Target, a bacterial DNA-binding protein: MADTAKISDLLEALDRLSPRIPVQIDLWSVREIAAYLKRSDAVVRDRIVAIPDFPPAIRLPTASGIGRGQPLWKARDVIAWAENYQERD
Starting design, an antibody Fv with heavy chain H: and light chain L:, each numbered sequentially from its first residue: VH: QVQLQQPGAELVKPGASVKLSCKASGYSSKTYFMHWVKQRPGRGLEWIGRIFPRNGYVKYNEKFKSKATLTVDKPSSTAYMQLSSLTSEDSAVYYCARDDLFSPFILDYWGQGTTVTVSS VL: QAVVTQESALTTSPGETVTLTCRSSTGALTNDNLLNWVQEKPDHLFTGLIGGISNRAPGVPARFSGSLIGNKAALTITGAQTEDEAIYFCALLYNQRIVFGGGTKLTVL

Here is the predicted structure of the unmutated complex.
């Protein structure tokens, strides 16, 4: 009883801190793109996202309303882009 | 045995244009930029620009944007740089060098360079 | 406009350890920077040695290593050999452009 209640409370807190978003609608930062591509953040930030055929970034307004937030990318677009490098016979 | 093959020399007249070639072999070019670099005696190295052969997109050093034009012929795996309106300042050795987009930045293989001499 | 600065010349002897440095006007160099080292031997023979500060290219002898020392990138040759006599350039990737240092002439007596 007590152990079940503690586990349930922990799981609920983890959901609030780390929502599980389906990849089809997810937005990725440089860090998520780097994890997906198995490259460093520097390689992604300074090289990969800068080539013209890489998907365009999304920049949401900041909480202050001044300027634009950090760039994000649709996860599905990054995946489709990367799959264009699949080797063929 | 990666090779970037360049002609050794080009003698050209002021005001003319020249098209330098760099034939790549021994690797798949799908993930590699091809860079072009200028070397004058005592002046070190200057980066001219890069082309991504996969899509033909180019990034130039602003200093060379009106001087150099980078292209690629995919079937022959050959990159080209055209230099226009040649002057004595364009007399130099010009190199191509490759760089893998997905690896840590390194210009690992270079061509032997083409010596361009602009003389009247 | 980024400027990359290197020693103009260094002299060492066979078997000695020598360190070449590379500094950027854009600020301290860190592992978050993309910088490589290139060797030029006589007759315009260029070879990439180190990428991304410390990643040795395949086939490059283990005596070559890249690191950070203070605010600078460093190329260390541990146990220099006579064939290491060359000009060494560092190249920084900055704003999608390559900025070369002036090159260090290494003499091995």
């Amino acid at each position: 009883m007590a152990d079940t209640a503690k586990i349930s409370d922990l799981l609920e807190a983890l959901d609030r801190l780390s929502p599980r978003i389906p990849v089809q609608i997810d937005l990725w930062s440089v860090r998520e793109i780097a994890a997906y591509l198995k490259r460093s953040d520097a390689v992604v930030r300074d090289r990969i996202v800068a080539i013209p055929d890489f998907p365009p970034a999304i920049r949401l307004p900041t909480a202050s309303g001044i300027g634009r937030g950090q760039p994000l990318w649709k996860a599905r677009d990054v995946i489709a882009w990367a799959e264009n490098y699949q080797e063929r016979d | 045995q990666v090779q970037l093959q360049q002609p050794g020399a080009e003698l050209v007249k002021p005001g003319a244009s020249v098209k330098l070639s760099c034939k790549a072999s021994g690797y798949s070019s799908k993930t590699y930029f091809m860079h072009w670099v200028k070397q004058r005696p005592g002046r070190g190295l200057e980066w001219i620009g890069r082309i991504f052969p996969r899509n033909g997109y180019v990034k130039y050093n602003e200093k060379f944007k009106s001087k150099a034009t980078l292209t690629v012929d995919k079937p022959s795996s050959t990159a080209y740089m055209q230099l226009s309106s040649l002057t004595s300042e364009d007399s130099a050795v010009y190199y191509c060098a490759r760089d893998d987009l997905f690896s840590p930045f390194i210009l690992d293989y270079w061509g032997q360079g083409t010596t361009v001499t602009v003389s009247s | 406009q980024a400027v990359v600065t290197q020693e103009s010349a260094l002299t060492t002897s066979p078997g000695e350890t020598v360190t070449l440095t590379c500094r950027s006007s854009t600020g301290a160099l860190t592992n978050d920077n993309l910088l490589n080292w290139v060797q030029e031997k006589p007759d315009h023979l260029f070879t990439g040695l180190i990428g991304g500060i410390s990643n040795r290219a395949p086939g490059v002898p283990a005596r070559f290593s890249g690191s950070l020392i203070g605010n600078k990138a460093a190329l260390t040759i541990t146990g220099a050999q006579t064939e290491d006599e060359a000009i060494y350039f560092c190249a920084l990737l900055y704003n999608q452009r390559i900025v070369f240092g002036g090159g260090t002439k290494l003499t091995v007596l």
The structures and binding effects described here are all computed estimates, and only experiments could confirm them.

## H:Leu101 to Met

H:Leu101 sits in the third heavy-chain loop, CDR-H3. What happens if this branched side chain becomes the longer, more flexible Met?

Prediction: the mutation is expected to hurt, and the baseline stays as it is. In the baseline, H:Leu101 rests against the target's Arg47, Ile48 and Ile51, a largely greasy patch. The variant's modelled pose is too uncertain to show what Met touches instead. Met is also nonpolar, so loss of greasiness is not the issue; a likely reason is that its different shape fills the patch less well.

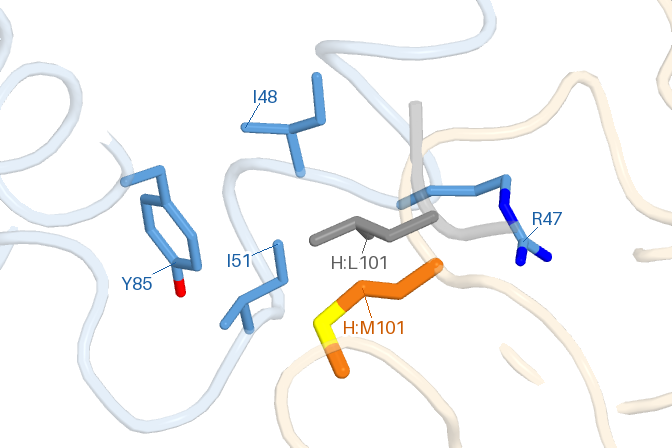
Close-up of H:Leu101 to Met, with the old side chain in gray, the new one in orange and the target's Arg47, Ile48, Ile51 and Tyr85 in blue. These views use one predicted model apiece and draw its polar contacts as dashes; the description keeps to bonds found in a majority of the models.

## L:Leu34 to Phe

Now the light chain. L:Leu34 lies in the first loop, CDR-L1. Could a large aromatic ring do more here than Leu does?

Prediction: predicted affinity decreases by a large margin, so the baseline is kept. L:Leu34 nestles against the target's Ala42, Val43 and Arg47. No reliable pose emerges for the variant, so its own contacts cannot be described. Phe is bulkier than Leu, and the probable problem is lack of room beside these residues.

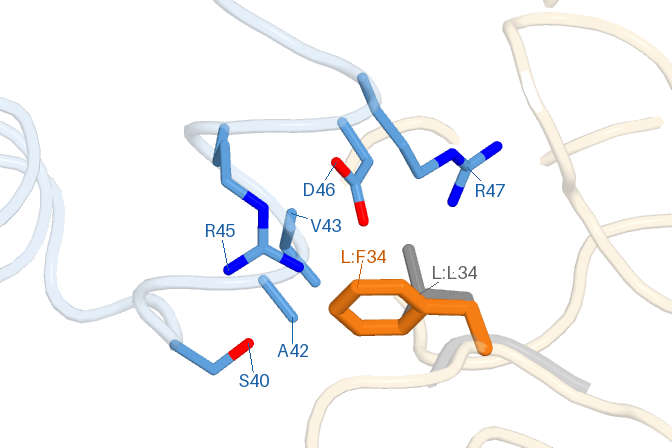
Close-up of L:Leu34 to Phe, with the variant laid onto the earlier design's pose, beside the target's Ser40, Ala42, Val43, Arg45, Asp46 and Arg47.

## L:Leu34 to Ile

What if the size stays the same and only the branching changes? Ile has exactly as many atoms as Leu, arranged differently.

Prediction: this variant scores below the baseline, which therefore stays in place. The contacts at stake are again those with the target's Ala42, Val43 and Arg47, and the modelled pose is again too uncertain to reveal what replaces them. Since size and greasiness are matched, side-chain shape seems to matter here.

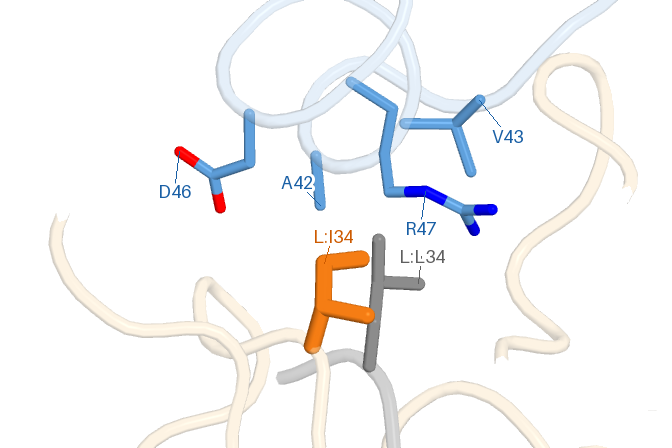
Close-up of L:Leu34 to Ile, with the target's Ala42, Val43, Asp46 and Arg47.

## H:Pro104 to Glu

H:Pro104 is in CDR-H3. What does a charged, flexible side chain do in place of a rigid, nonpolar one?

Prediction: the mutation is expected to help, and the variant becomes the new baseline. H:Pro104 makes only slight contact with the target's Val43. H:Glu104 instead forms a hydrogen bond with the target's Ser40. Elsewhere, the side chain of H:Lys30 picks up a hydrogen bond to the backbone of the target's Tyr85. A reasonable inference is that a polar side chain suits the neighborhood of Ser40, where Pro has nothing to offer.

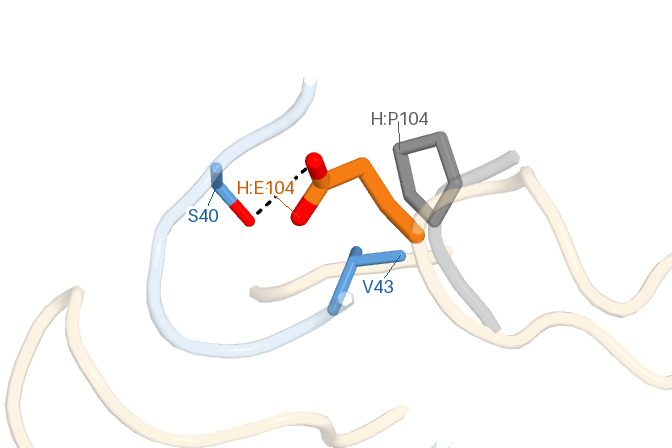
Close-up of H:Pro104 to Glu, with the target's Ser40 and Val43.

## H:Asn55 to Ile with H:Asp100 to Glu

Two mutations arrive together. H:Asn55, in the second heavy-chain loop, CDR-H2, trades a polar side chain for a greasy one; H:Asp100, in CDR-H3, keeps its charge but grows longer. Does the pair improve matters?

Prediction: the variant ranks better and is carried forward as the baseline. H:Asn55 has little contact with the target's Asp53, whereas H:Ile55 lies against both Pro52 and Asp53. Position 100 looks unchanged: its backbone hydrogen-bonds to the target's Arg47 before and after. The gain comes despite H:Lys30 losing its contacts with the target's Tyr85. The new nonpolar contact with Pro52 is a plausible source of the benefit, but this variant alone cannot divide the credit.

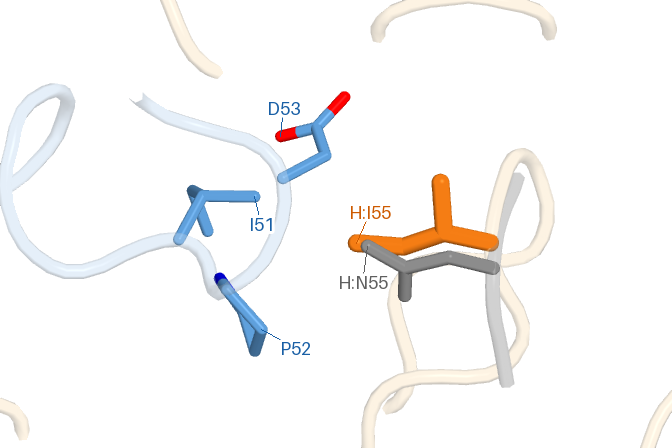
Close-up of H:Asn55 to Ile, with the target's Ile51, Pro52 and Asp53.

## H:Thr31 to Ile with H:Tyr57 to Met

H:Thr31 is in the first heavy-chain loop, CDR-H1, and H:Tyr57 is in CDR-H2. Can both be swapped for greasy, non-aromatic side chains?

Prediction: the double variant ranks far worse, and the baseline is unchanged. H:Thr31 touches the target's Tyr85, while H:Tyr57 lies against Pro52. Neither new side chain has a dependable modelled position. Losing the aromatic ring at position 57 may contribute, but the two mutations are not separated here, so neither can be blamed alone.

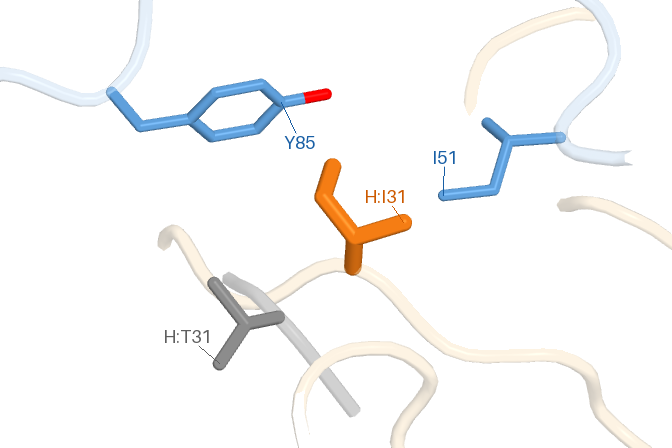
Close-up of H:Thr31 to Ile, with the target's Ile51 and Tyr85.

## H:Phe52 to Tyr with H:Phe102 to Ile

One Phe, in CDR-H2, gains a hydroxyl group; another, in CDR-H3, loses its ring altogether. How does the pair fare?

Prediction: predicted affinity falls steeply, and the baseline stands. The contacts show gains as well as losses. H:Tyr52 keeps its contact with the target's Ile51, adds Pro52 and hydrogen-bonds to Asp53; H:Arg54 forms a salt bridge with Asp53, and L:Gln96 a hydrogen bond to the backbone of Asp46. Against that, H:Ile102 keeps its backbone hydrogen bond to Arg39 and its contacts with Trp81 and Tyr85, but its side chain no longer reaches Arg39 or Ile48. H:Phe33 also leaves Ile51, and H:Arg54 gives up Asn84 and Tyr85. The smaller, ringless side chain at 102 probably matters, although the pairing leaves that unproven.

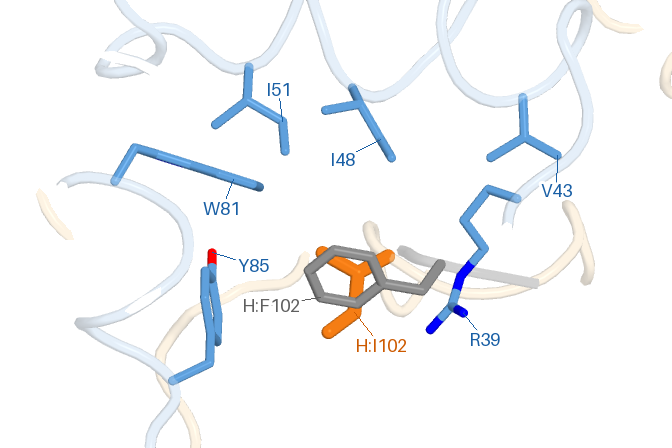
Close-up of H:Phe102 to Ile, with the target's Arg39, Val43, Ile48, Ile51, Trp81 and Tyr85.

## H:Asp99 to Glu with H:Glu104 to Val

Both positions are in CDR-H3. One acid becomes a slightly longer acid, and the other becomes a greasy Val. What does the combination do?

Prediction: a large drop is expected, so the baseline is retained. H:Asp99 makes a salt bridge with the target's Arg47, and H:Glu104 hydrogen-bonds to Ser40. The variant's pose is too unsure to tell whether either link survives. Val cannot replace the polar contact made by Glu, which may be part of the cost; how much the longer acid at 99 adds remains open.

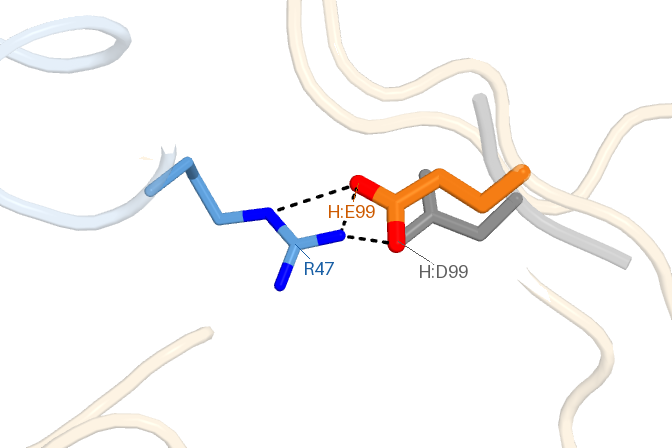
Close-up of H:Asp99 to Glu, with the target's Arg47.

## L:Leu93 to Trp

L:Leu93 is in the third light-chain loop, CDR-L3. What does the largest natural side chain, aromatic and able to hydrogen-bond, do in its place?

Prediction: the variant scores above the baseline and replaces it. L:Leu93 touches the target's Arg47. L:Trp93 keeps that contact and adds a side-chain hydrogen bond to the backbone of Asp46. L:Gln96 also hydrogen-bonds to the backbone of Asp46, though it leaves Ala50, and H:Glu104 now rests against Val43 as well. The likely advantage of Trp is that it brings both bulk and a polar group, where Leu brings only a greasy surface.

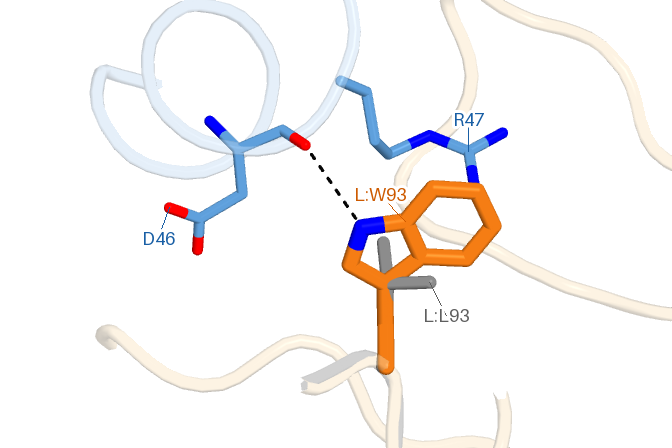
Close-up of L:Leu93 to Trp, with the target's Asp46 and Arg47.

## H:Glu104 to Val with L:Asp32 to Tyr

Here an acid is removed from each chain: H:Glu104 in CDR-H3 becomes Val, and L:Asp32 in CDR-L1 becomes Tyr. Can the interface spare both?

Prediction: the pair is expected to hurt, and the baseline holds. H:Val104 loses the hydrogen bond to the target's Ser40 and keeps only a faint contact with Val43. L:Tyr32 gives up the salt bridge with Arg45 but retains the backbone hydrogen bond to it. The missing polar contact at 104 is a plausible part of the cost; the share belonging to Tyr cannot be read from this variant.

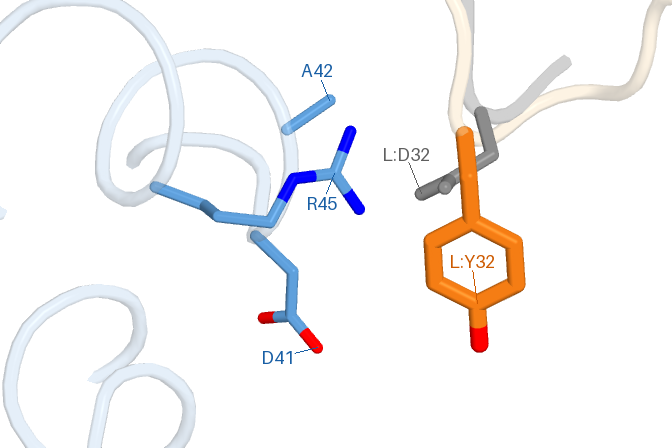
Close-up of L:Asp32 to Tyr, with the target's Asp41, Ala42 and Arg45.

## L:Asp32 to Glu

Does the length of the acid at L:32 matter, if its negative charge is kept?

Prediction: about level with the baseline, which is not replaced. Both Asp and Glu form a salt bridge with the target's Arg45, and the backbone hydrogen bond to the same residue also persists. With the charge and both interactions preserved, an even result is unsurprising.

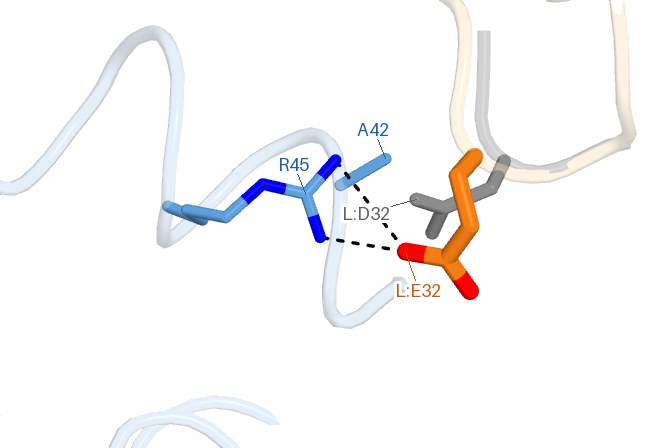
Close-up of L:Asp32 to Glu, with the target's Ala42 and Arg45.

## H:Tyr57 to Leu

H:Tyr57 in CDR-H2 is now tested alone. Can a greasy side chain without a ring stand in for Tyr?

Prediction: the variant ranks worse, leaving the baseline in place. H:Tyr57 lies against the target's Ile51 and Pro52; H:Leu57 keeps only Pro52. New contacts from H:Lys30 to Tyr85 and from L:Gln96 to Ala50 do not make up the difference. Leu is smaller and has no aromatic ring, so it probably covers this surface less fully.

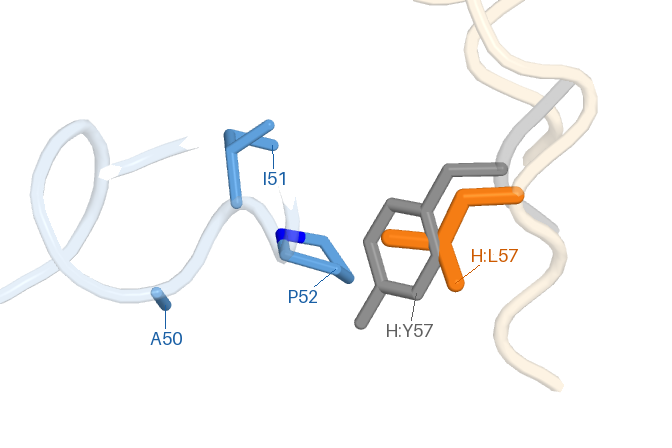
Close-up of H:Tyr57 to Leu, with the target's Ala50, Ile51 and Pro52.

## L:Asp32 to Ser

Suppose the charge at L:32 goes entirely, leaving a small polar side chain. Is the salt bridge missed?

Prediction: no clear change in affinity is predicted, and the baseline stays. L:Ser32 loses the salt bridge with the target's Arg45, yet the backbone hydrogen bond to that residue remains. The charge pair therefore seems to add little to the predicted strength.

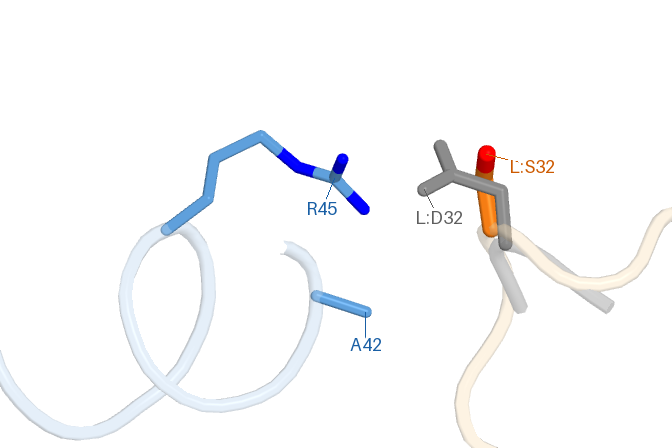
Close-up of L:Asp32 to Ser, with the target's Ala42 and Arg45.

## L:Leu34 to Val

Back to L:34 in CDR-L1. Does trimming Leu by a single carbon make a difference?

Prediction: the mutation is expected to hurt, so the baseline is kept. L:Val34 still touches the target's Ala42 and Val43 but exchanges Arg47 for Asp46. Contacts with the target shift in CDR-H3 too: H:Leu101 leaves Arg47, H:Phe102 leaves Arg39, and the backbone of H:Ser103 loses its hydrogen bond to Arg47. H:Glu104 gains a hydrogen bond to the backbone of Ser40, and L:Trp93 a contact with Asp46. The smaller Val probably fills the space less well.

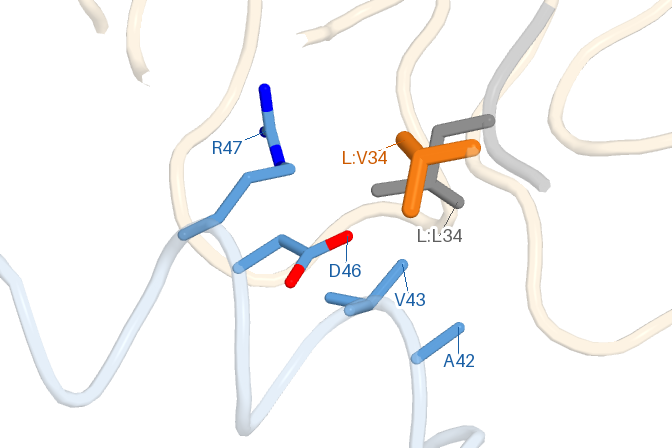
Close-up of L:Leu34 to Val, with the target's Ala42, Val43, Asp46 and Arg47.

## H:Leu101 to Val with H:Phe105 to Ser

Two CDR-H3 side chains shrink at once, and the second also turns polar. What does the loss of bulk do?

Prediction: predicted affinity decreases, and the baseline remains. H:Val101 keeps its backbone hydrogen bond to the target's Arg47 and its contact with Ile51, but its side chain no longer meets Arg47 or Ile48. H:Ser105 has only a trace of the contact that H:Phe105 makes with Arg47. H:Phe33 and H:Tyr57 both leave Ile51, while L:Gln96 gains Ala50. Reduced nonpolar coverage is the likely theme, with the two contributions unresolved.

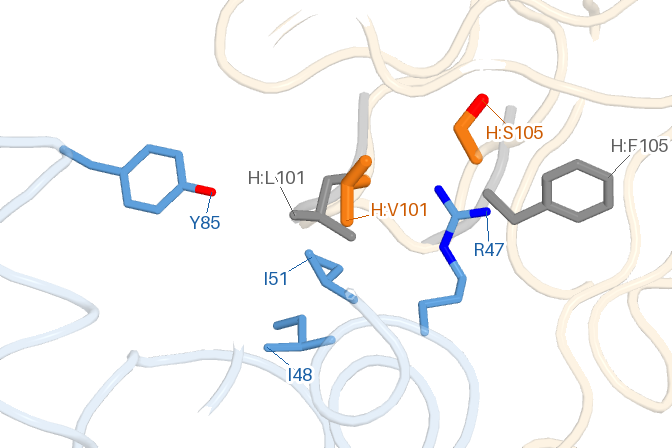
Close-up of H:Leu101 to Val and H:Phe105 to Ser, with the target's Arg47, Ile48, Ile51 and Tyr85.

## H:Glu100 to Asp

H:Glu100 in CDR-H3 returns to the Asp of the starting design. Does the shorter acid change anything?

Prediction: the two rank about equally, and the baseline is not replaced. Either way, the backbone at position 100 hydrogen-bonds to the target's Arg47. The recorded link does not involve the side chain, which fits the even result. It also suggests that H:Asn55 to Ile accounts for most of the gain these positions made together.

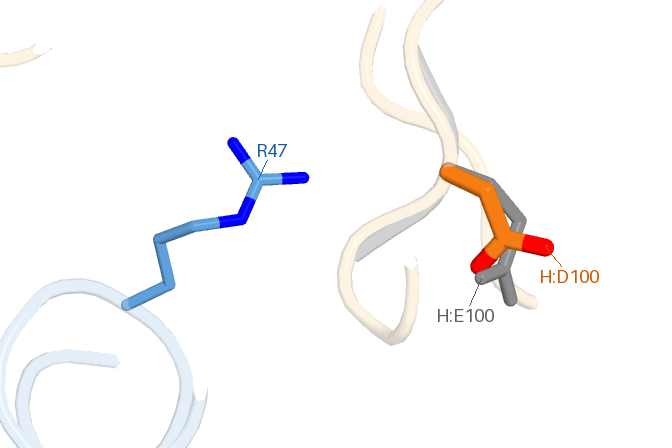
Close-up of H:Glu100 to Asp, with the target's Arg47.

## H:Phe102 to Tyr

This variant keeps the ring at H:102 and adds just a hydroxyl group. Is the aromatic ring enough?

Prediction: the variant scores below the baseline, which stays. H:Tyr102 retains its backbone hydrogen bond to the target's Arg39 and its contacts with Arg39, Ile48 and Trp81, but it loses Tyr85. H:Arg54 gains a hydrogen bond to Tyr85, without rescuing the result. The added polar group probably sits poorly in this mostly nonpolar contact.

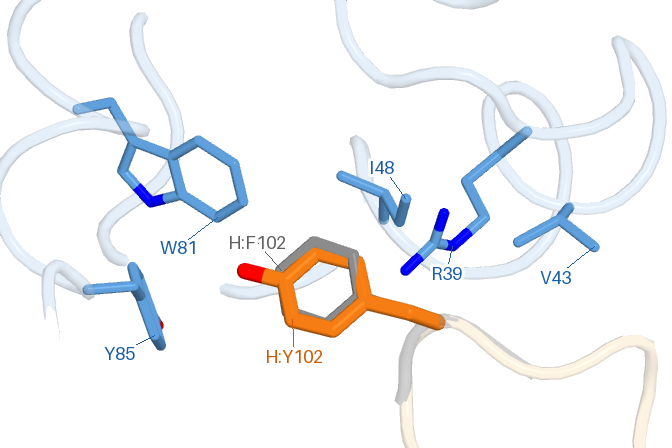
Close-up of H:Phe102 to Tyr, with the target's Arg39, Val43, Ile48, Trp81 and Tyr85.

## H:Ile55 to Leu

Finally for CDR-H2, does H:55 need Ile in particular, or will another greasy side chain of equal size serve?

Prediction: roughly no difference is expected, so the baseline is unchanged. H:Ile55 touches the target's Pro52 and Asp53, while H:Leu55 keeps only Asp53. The lost contact has no visible cost, perhaps because the two side chains are so alike in size and greasiness.

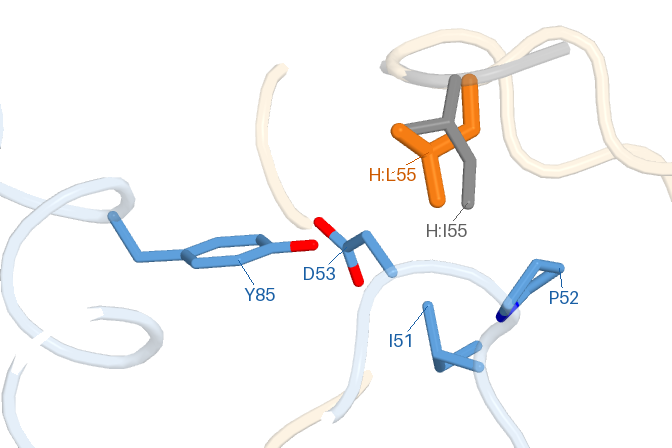
Close-up of H:Ile55 to Leu, with the target's Ile51, Pro52, Asp53 and Tyr85.

## What this target wants from a binder

The overall best design combines H:Pro104 to Glu, H:Asn55 to Ile, H:Asp100 to Glu and L:Leu93 to Trp, and it is predicted to bind far better than the start: VH: QVQLQQPGAELVKPGASVKLSCKASGYSSKTYFMHWVKQRPGRGLEWIGRIFPRIGYVKYNEKFKSKATLTVDKPSSTAYMQLSSLTSEDSAVYYCARDELFSEFILDYWGQGTTVTVSS VL: QAVVTQESALTTSPGETVTLTCRSSTGALTNDNLLNWVQEKPDHLFTGLIGGISNRAPGVPARFSGSLIGNKAALTITGAQTEDEAIYFCALWYNQRIVFGGGTKLTVL

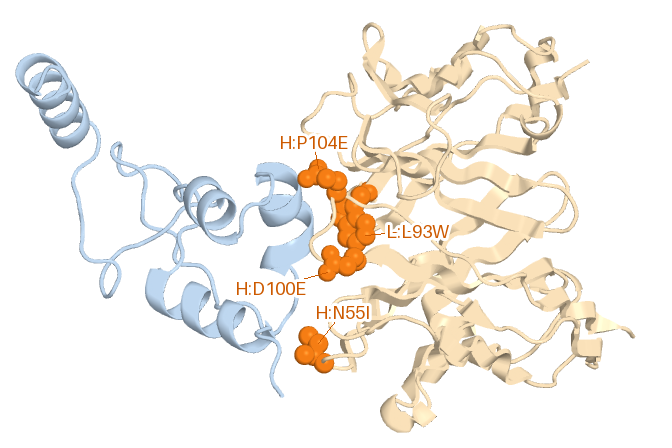
The whole final complex, with the target in pale blue, the binder in pale orange and the side chains that differ from the start shown as orange spheres.

The predictions favor a well-fitted nonpolar core with polar contacts around it. L:34 wants Leu: Phe, Ile and Val all rank worse against the target's Ala42 and Val43. H:102 wants Phe, since even Tyr costs affinity, and H:101 favors Leu over Met. H:57 favors Tyr over Leu beside Ile51 and Pro52. H:55 suits a greasy side chain, with Ile and Leu about equal.

Around that core, L:93 favors Trp, which reaches both Arg47 and the backbone of Asp46. H:104 favors Glu over Pro near Ser40; Val there appears only in losing pairs, so its own cost is uncertain. The same caution applies to changes at H:31, H:52, H:99 and H:105, none of which is tested alone.

Some positions are forgiving. L:32 accepts Asp, Glu or Ser, and H:100 accepts Asp or Glu. What to avoid, on these predictions, is reshaping the side chains that already fit the nonpolar surface, or assuming that a new hydrogen bond or salt bridge will pay for contacts lost there.